# Fitting an antibody to a bacterial four-helix bundle

The starting design was an antibody Fv that leaned mostly on its heavy chain to hold a bacterial four-helix bundle protein. Every structure and binding outcome here was computed, not measured.

Target: MPDVVTYRDLDAWSQSMDLVEQCYKVTRSFPADERFGLTSQLRRAACSIPSNVAEGHCRRSTAVYANHVSIALGSHGELETSLDIACRLGMLSKAEKLALDLATASVGRLLSGLHRSLENKIARSIPPRR

Starting design: VH: QVQLVQSGAEVKKPGSSVKVSCKASGGSFGLNTFSWVRQAPGQGLEYLGWIILDVGTAKYNEKFKGRVTITADKSTSTAYMELSSLRSEDTAVYYCARDLKEPGDHYPLAYWGQGTMVTVSS VL: DVVMTQSPLSLPVTLGQPASISCRSSQSLSGSNGNNNLYWFQQRPGQSPRRLIYKASNRASGVPDRFSGSGSGTDFTLKISRVEAEDVGVYYCMQDLVELSTFGQGTKLEIK

Predicted complex (target, then binder):
């Protein structure tokens, strides 16, 4: 276990944690009848992003780590979709939607970069077959 | 109770800049959106732009592109509007306003500051 | 840009009589949820604007029931059933459909 590096040092983790906070703040004002609908779905997708980054980092296999980041990317797509739905339904202001779009785009770029880095590391580790 | 207190009146020369502050008290659900609106003497309301205090995201009226900058300091719950390259037609009362979010409801520009008179004269 | 057009721009009214202010937008203010993104503000002489009507027809807290809003799509109306002296001021409609709101020109209500 490398004691020097923790997933808390990753921009992908820290920015997705900030995104979770923003998602919780905006969903507090969603209609009460969405508590078990879009509110729950949106919060679950948001939380899944940093959770998978952290779990993958802790598992120490590069291949397993890459798979968890791939799952985080899937949750990122689910979150973007949920935000679009909320906006179309009038549950987000245009200002809130713009702020969340910028935050999700930043997280998406960080996740993609992390995933690419891990895939490159896996490729270098596999000897060529004859 | 939400209150918005703005900085005091200013007299400026053409070509200079002005920075107006708006301090908020009280809380709201959701992200805290602050808007800047101005009113020239005898004229209507003109929207300058908005900022979300919590994250710093801002949007500007294209009429003022390059001259207006809206910023925030969330530690003091204060929004700022700076207008540069001032002209005589920028003489106006500058208002800040804040959205109110309640569960299931959104009220744009629900609370208004007292206004800040900015006079631009030679 | 969403253009908001009010009429009349000047509205002299006798005390106790009704008043009606029209607001027209250059595009529909109806959202996909059916709400109309149209808001009314009142500015009394020497004061800051204050909210009056939200989502076309809902009175804000503390607004007397003599004020009512109606309309949908592109055409909206603010009505005052019986004008009182305290109603003197300028009334603005505002759209909040797109990322940057715009105001109508204002309608100055005066007692004649």
């Amino acid at each position: 276990m490398p004691d020097v590096v923790t997933y808390r040092d990753l921009d992908a983790w820290s920015q997705s944690m900030d995104l979770v906070e923003q998602c919780y703040k905006v969903t507090r004002s969603f209609p009460a009848d969405e508590r078990f609908g879009l509110t729950s779905q949106l919060r679950r997708a948001a939380c899944s992003i940093p959770s998978n980054v952290a779990e993958g980092h802790c598992r120490r296999s590069t291949a397993v780590y890459a798979n968890h980041v791939s799952i985080a990317l899937g949750s990122h797509g689910e979150l973007e979709t949920s935000l679009d739905i909320a906006c179309r339904l009038g549950m987000l202001s245009k200002a809130e939607k713009l702020a969340l779009d910028l935050a999700t785009a930043s997280v998406g770029r960080l996740l993609s970069g992390l995933h690419r880095s891990l895939e490159n590391k896996i490729a270098r580790s596999i000897p060529p077959r004859r | 109770q939400v209150q918005l207190v703005q900085s005091g009146a200013e007299v400026k020369k053409p070509g200079s800049s002005v920075k107006v502050s708006c301090k908020a008290s009280g809380g709201s659900f959701g992200l805290n959106t602050f808007s800047w609106v101005r009113q020239a003497p005898g004229q209507g309301l003109e929207y300058l732009g908005w900022i979300i205090l919590d994250v710093g995201t801002a949007k500007y009226n294209e009429k003022f592109k390059g001259r207006v900058t809206i910023t925030a300091d969330k530690s003091t719950s204060t929004a700022y509007m700076e207008l540069s390259s001032l002209r005589s037609e920028d003489t106006a009362v500058y208002y800040c306003a804040r959205d109110l979010k309640e569960p299931g409801d959104h009220y744009p520009l629900a609370y208004w500051g007292q206004g800040t008179m900015v006079t631009v004269s030679s | 840009d969403v253009v908001m057009t009010q009429s009349p721009l000047s509205l002299p009214v006798t005390l106790g009589q009704p008043a009606s202010i029209s607001c027209r937008s250059s595009q529909s203010l109806s959202g996909s949820n059916g709400n109309n993104n149209l808001y009314w503000f009142q500015q009394r002489p020497g004061q800051s604007p204050r909210r009056l009507i939200y989502k076309a027809s809902n009175r804000a807290s503390g607004v007397p029931d003599r004020f009512s809003g109606s309309g949908s799509g592109t055409d909206f109306t603010l009505k005052i059933s019986r004008v009182e002296a305290e109603d003197v001021g300028v009334y603005y409609c505002m759209q909040d459909l797109v990322e940057l709101s715009t105001f109508g020109q204002g309608t100055k209500l005066e007692i004649k």

Antibody residues are labelled HC (heavy chain) or LC (light chain) and numbered sequentially along each chain; unlabelled residues are the target's.

HC Phe29 and HC Leu31 lay against the helix carrying Lys25 and Ser29, while HC Trp50 and HC Ile52 met another helix at Ala95. Salt bridges joined HC Asp54 to Lys25 and HC Lys101 to Glu96.

## The rim and CDR-H1

The first mutant put glutamine in place of HC Thr33, leucine in place of LC Asn33 and histidine in place of LC Leu97. HC Thr33 had grazed Ala95, LC Asn33 had hydrogen-bonded to the Leu89 backbone, and LC Leu97 had brushed Lys94. Predicted binding deteriorated sharply, so the start remained the working design. No reliable pose emerged, and no single mutation could be blamed.

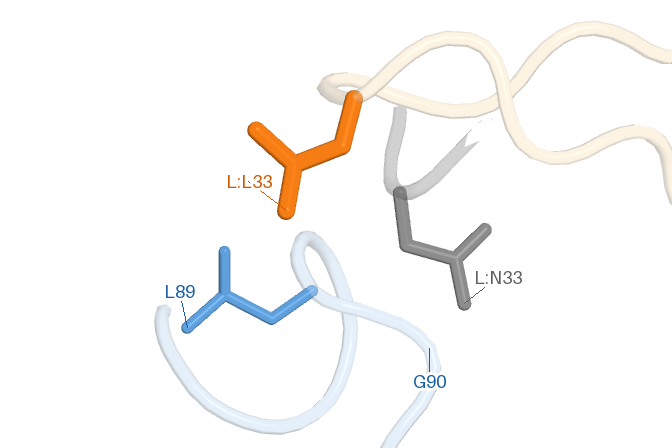
Leucine in place of LC Asn33 near Leu89 and Gly90, with the old side chain gray, the new one orange and target residues blue. Only one of the repeated predictions is pictured each time, with dashes for its possible hydrogen bonds; the description keeps to bonds found in a majority of the models.

Isoleucine in place of LC Asn33, alone, removed that hydrogen bond to Leu89. It appeared to have little effect on modelled binding. The isoleucine still rested on Leu89, and HC His106 gained contacts with Gly90, Met91 and Leu92, perhaps compensating.

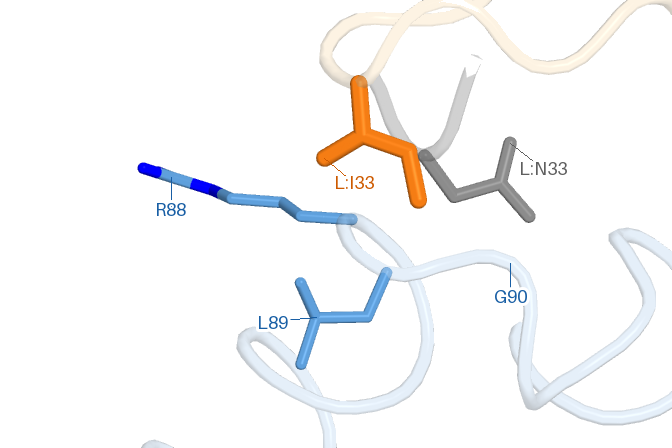
Isoleucine in place of LC Asn33, beside Arg88, Leu89 and Gly90.

Arginine in place of HC Leu31 changed a residue nestled against Lys25, Val26 and Glu96. This greatly weakened predicted binding and left no trustworthy pose. A charged group probably suited this partly nonpolar spot between helices poorly.

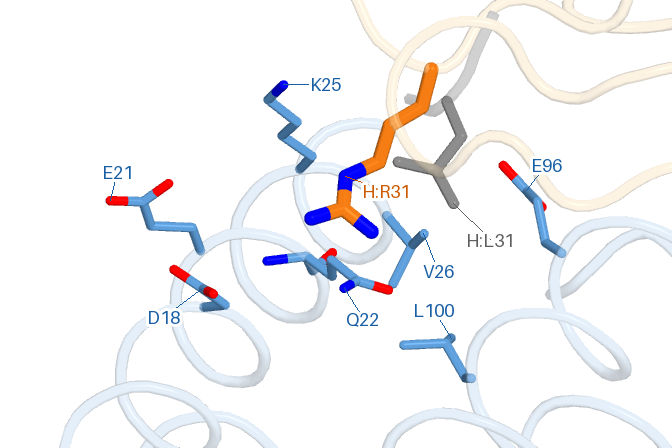
Arginine in place of HC Leu31, overlaid on the earlier pose near Lys25, Val26 and Glu96.

The binder bearing isoleucine in place of the same HC Leu31 was predicted to stick worse than the working design. Isoleucine kept Val26 and Glu96, adding a backbone hydrogen bond to the latter, but lost Lys25. Branching closer to the backbone may have spoiled the fit.

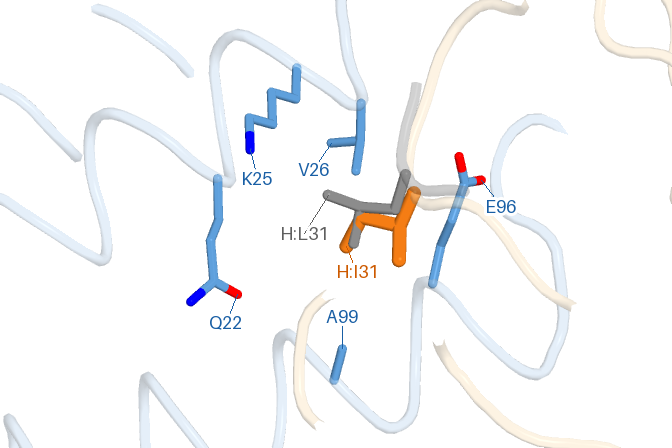
Isoleucine in place of HC Leu31, among Lys25, Val26 and Glu96.

## Along the helix at Lys94 and Ala95

Isoleucine in place of LC Val98 enlarged a residue that only skimmed Lys94. Versus the working design, this mutant was predicted to bind better, and it was carried forward. The isoleucine made no lasting target contact, so the contacts did not explain the gain.

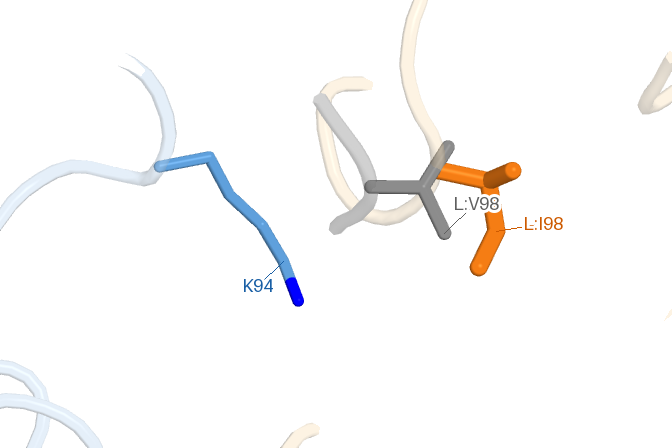
Isoleucine in place of LC Val98, with Lys94.

Valine in place of HC Ile52 trimmed a side chain resting on Ala95. Computed binding improved, and this became the working design. Valine touched both Ala95 and Ala99, and HC Leu31 reached Gln22 and Leu100, although LC Asn33 let go of Leu89. The smaller residue may have let the heavy chain settle closer.

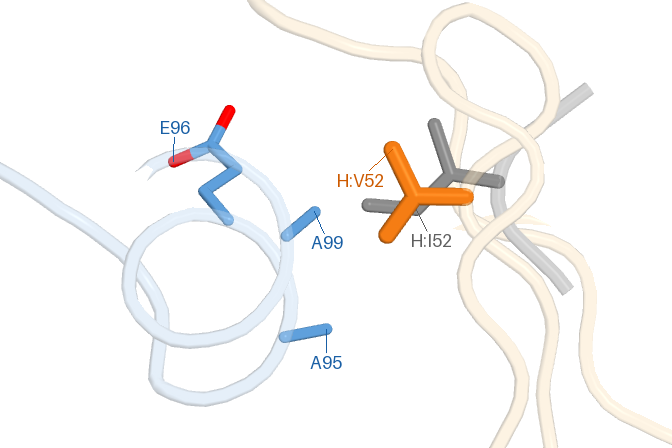
Valine in place of HC Ile52, beside Ala95, Glu96 and Ala99.

## CDR-H1 and CDR-H3 around Glu96

Next came serine in place of HC Leu31, leucine in place of HC Pro103 and tyrosine in place of LC Ser101. HC Leu31 had contacted Gln22, Lys25, Val26, Glu96 and Leu100; HC Pro103 had brushed Arg28 through Pro31, and LC Ser101 had grazed Lys94. The combination appeared to impair modelled binding severely. HC Ser31 hydrogen-bonded to Glu96 but lost leucine's packing, while the other newcomers hardly met the target. That loss was a plausible cause, though not isolated.

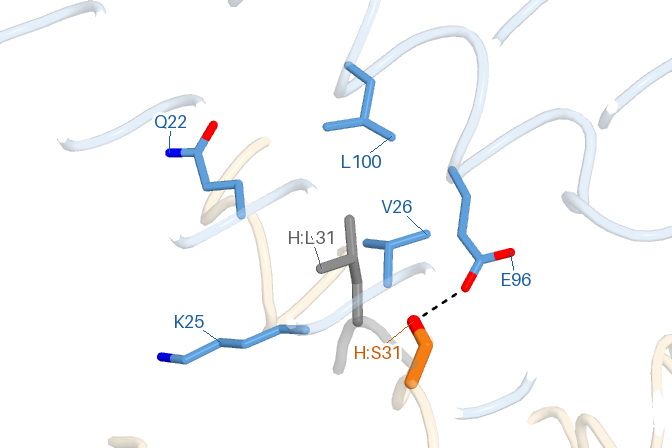
Serine in place of HC Leu31, among Gln22, Val26, Glu96 and Leu100.

Arginine in place of HC Lys101 altered a residue that paired with Glu96 and hydrogen-bonded to Ser29 and the Met91 backbone. It had essentially no effect on predicted binding and was not kept. Arginine lost the Ser29 hydrogen bond but preserved the Glu96 and Met91 links, suggesting that either positive side chain could serve.

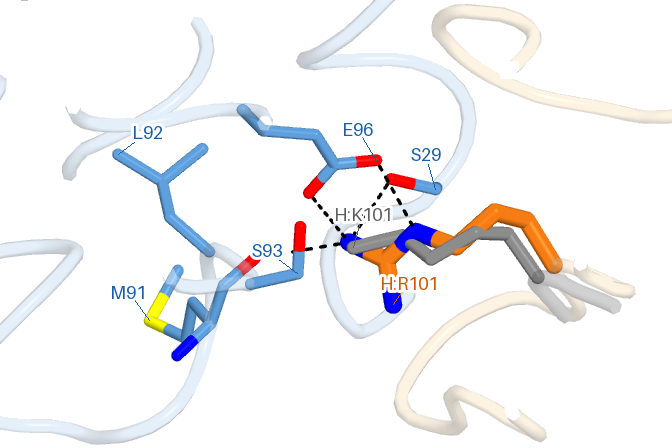
Arginine in place of HC Lys101, near Ser29, Met91 and Glu96.

Another mutant combined leucine in place of HC Phe29, which lay on Arg28 and Ser29, with phenylalanine in place of HC Leu31 between the helices and arginine in place of HC Lys101 at Glu96. It was predicted to stick better than the working design, and all three mutations were kept. HC Leu29 and HC Phe31 packed against their predecessors' partners, and HC Arg101 held the salt bridge. Phenylalanine may have filled its site more fully, but the gain belonged to the set.

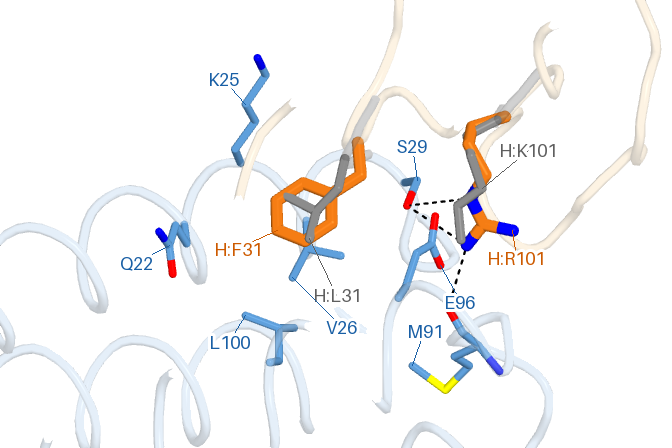
Phenylalanine in place of HC Leu31 and arginine in place of HC Lys101, with Val26, Ser29, Met91 and Glu96.

## The CDR-L1 edge

Tryptophan in place of LC Ser32 added bulk where serine now scarcely reached Arg88. Versus the working design, it bound about equally well in the prediction and was set aside. The ring lay against Arg88, but LC Leu97 lost its backbone hydrogen bond to Lys94, possibly an even trade.

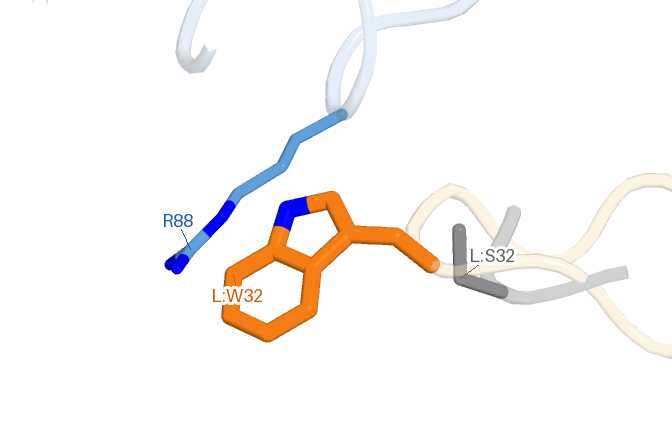
Tryptophan in place of LC Ser32, beside Arg88.

## Across the heavy-chain loops

Glutamate in place of HC Arg101 reversed the charge facing Glu96 and the Met91 backbone. Predicted binding deteriorated steeply, with no dependable pose. Repulsion from Glu96, where lysine and arginine had both formed salt bridges, was the likely reason.

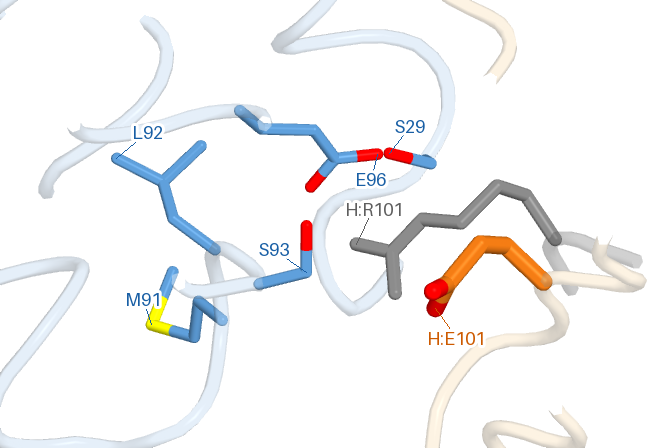
Glutamate in place of HC Arg101, overlaid on the earlier pose near Ser29, Met91 and Glu96.

Threonine in place of HC Phe31 exchanged the ring lying among Gln22, Lys25, Val26, Glu96 and Leu100 for a short, polar side chain. It appeared to impair computed binding badly, and the antibody could not be placed with confidence. Threonine presumably offered too little nonpolar surface.

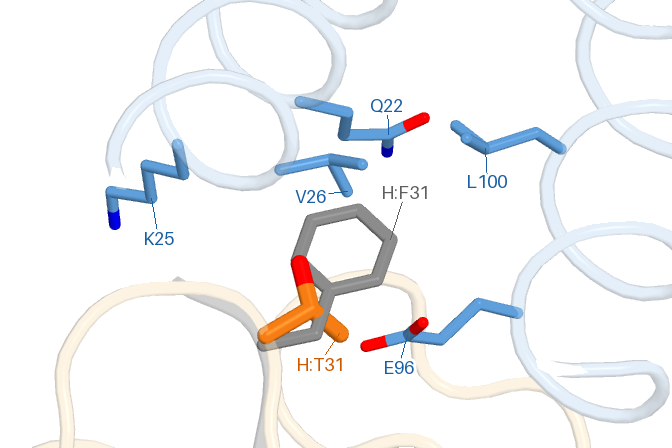
Threonine in place of HC Phe31, with Lys25, Val26, Glu96 and Leu100.

Phenylalanine in place of HC Gly104 added a side chain where the backbone hydrogen-bonded to that of Ser29. This weakened predicted binding. The ring found Pro31 and Met91, but the backbone bond vanished, and HC Leu29 and HC Arg101 stopped packing against Ser29. Glycine probably allowed a closer approach.

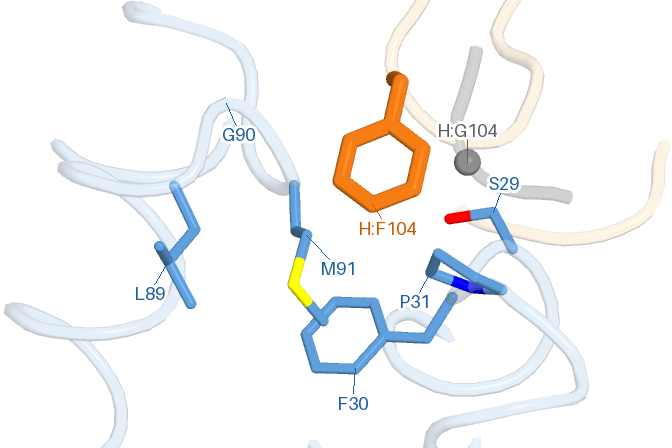
Phenylalanine in place of HC Gly104, near Ser29, Pro31 and Met91.

Serine in place of HC Thr33 removed a methyl group from a residue lightly touching Ala95 and Glu96. This binder was expected to stick far worse than the working design. Serine still grazed Ala95, but HC Leu29 lost Arg28 and Ser29, and HC Val52 lost Ala99, while new contacts formed elsewhere. Threonine may have helped hold the neighbouring loops in position.

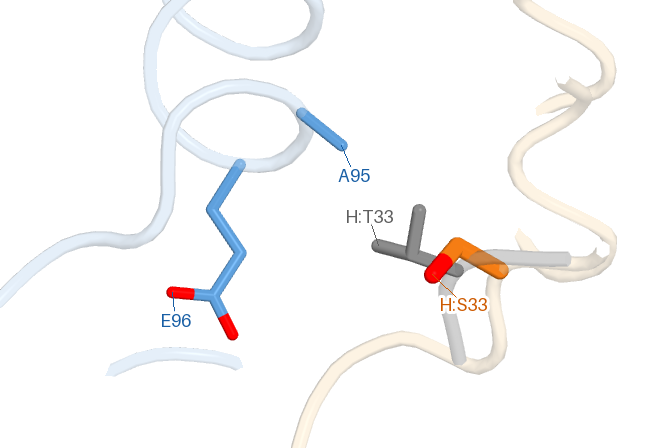
Serine in place of HC Thr33, beside Ala95 and Glu96.

Asparagine in place of HC Thr57 came with lysine in place of HC Arg101 and leucine in place of HC Pro103. The old residues had, respectively, rested on Ala99, paired with Glu96 and skimmed Ser29 through Pro31. Versus the working design, the mutant was predicted to bind far worse. Yet HC Asn57 touched Ala99 and Leu102, HC Lys101 kept the salt bridge, and HC Leu103 met Ser29, so the contacts offered no explanation. Lysine's earlier tie with arginine hinted at the other two mutations, neither tested alone.

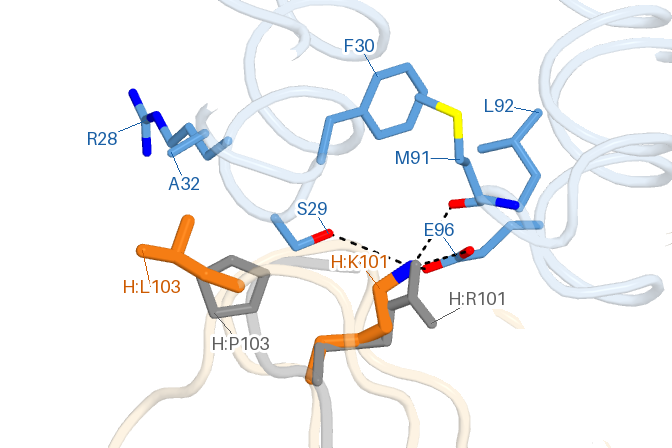
Lysine in place of HC Arg101 and leucine in place of HC Pro103, near Ser29, Met91 and Glu96.

Isoleucine in place of HC Asp54 put a nonpolar side chain where aspartate had formed a salt bridge with Lys25. It greatly weakened modelled binding, and no convincing pose remained. Leaving Lys25 without its charged partner was the probable cause.

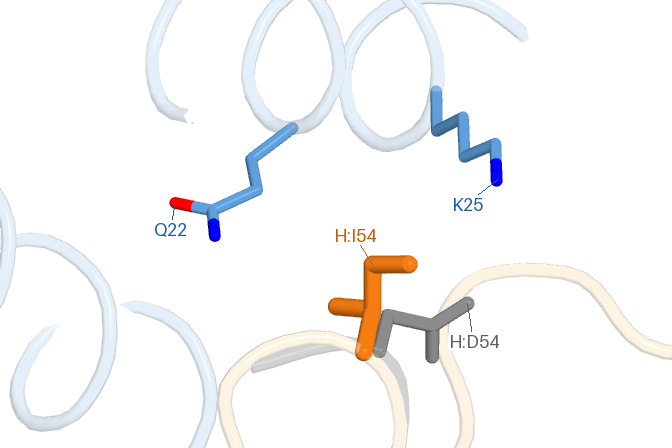
Isoleucine in place of HC Asp54, with Gln22 and Lys25.

## The whole interface

The best design carried isoleucine in place of LC Val98, valine in place of HC Ile52, leucine in place of HC Phe29, phenylalanine in place of HC Leu31 and arginine in place of HC Lys101. It was predicted to bind far better than the start, with a confidently modelled interface.

Final design: VH: QVQLVQSGAEVKKPGSSVKVSCKASGGSLGFNTFSWVRQAPGQGLEYLGWIVLDVGTAKYNEKFKGRVTITADKSTSTAYMELSSLRSEDTAVYYCARDLREPGDHYPLAYWGQGTMVTVSS VL: DVVMTQSPLSLPVTLGQPASISCRSSQSLSGSNGNNNLYWFQQRPGQSPRRLIYKASNRASGVPDRFSGSGSGTDFTLKISRVEAEDVGVYYCMQDLIELSTFGQGTKLEIK

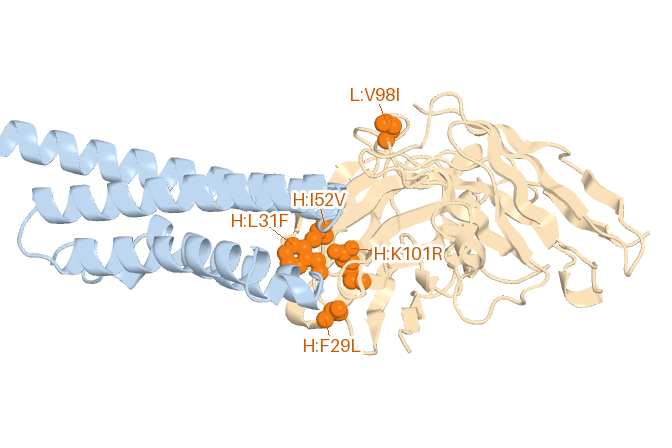
The final complex, with the target pale blue, the binder pale orange and side chains that differ from the start as orange spheres.

The predictions favored a large nonpolar residue at HC position 31, leucine or phenylalanine, between the helices at Val26 and Leu100. Around it they favored complementary charges: HC Asp54 for Lys25, and lysine or arginine at HC position 101 for Glu96. Compact HC Val52 suited the alanine patch, beside the unvaried HC Trp50, and HC Gly104 suited the close approach to Ser29. HC Thr33 and LC Ile98 were preferred despite little direct contact.

The changes to avoid, by the same predictions, were removing or reversing those charges, putting small, charged or beta-branched residues at HC position 31, trimming HC Thr33 and adding bulk at HC Gly104. Extra nonpolar surface on the CDR-L1 edge brought no predicted gain.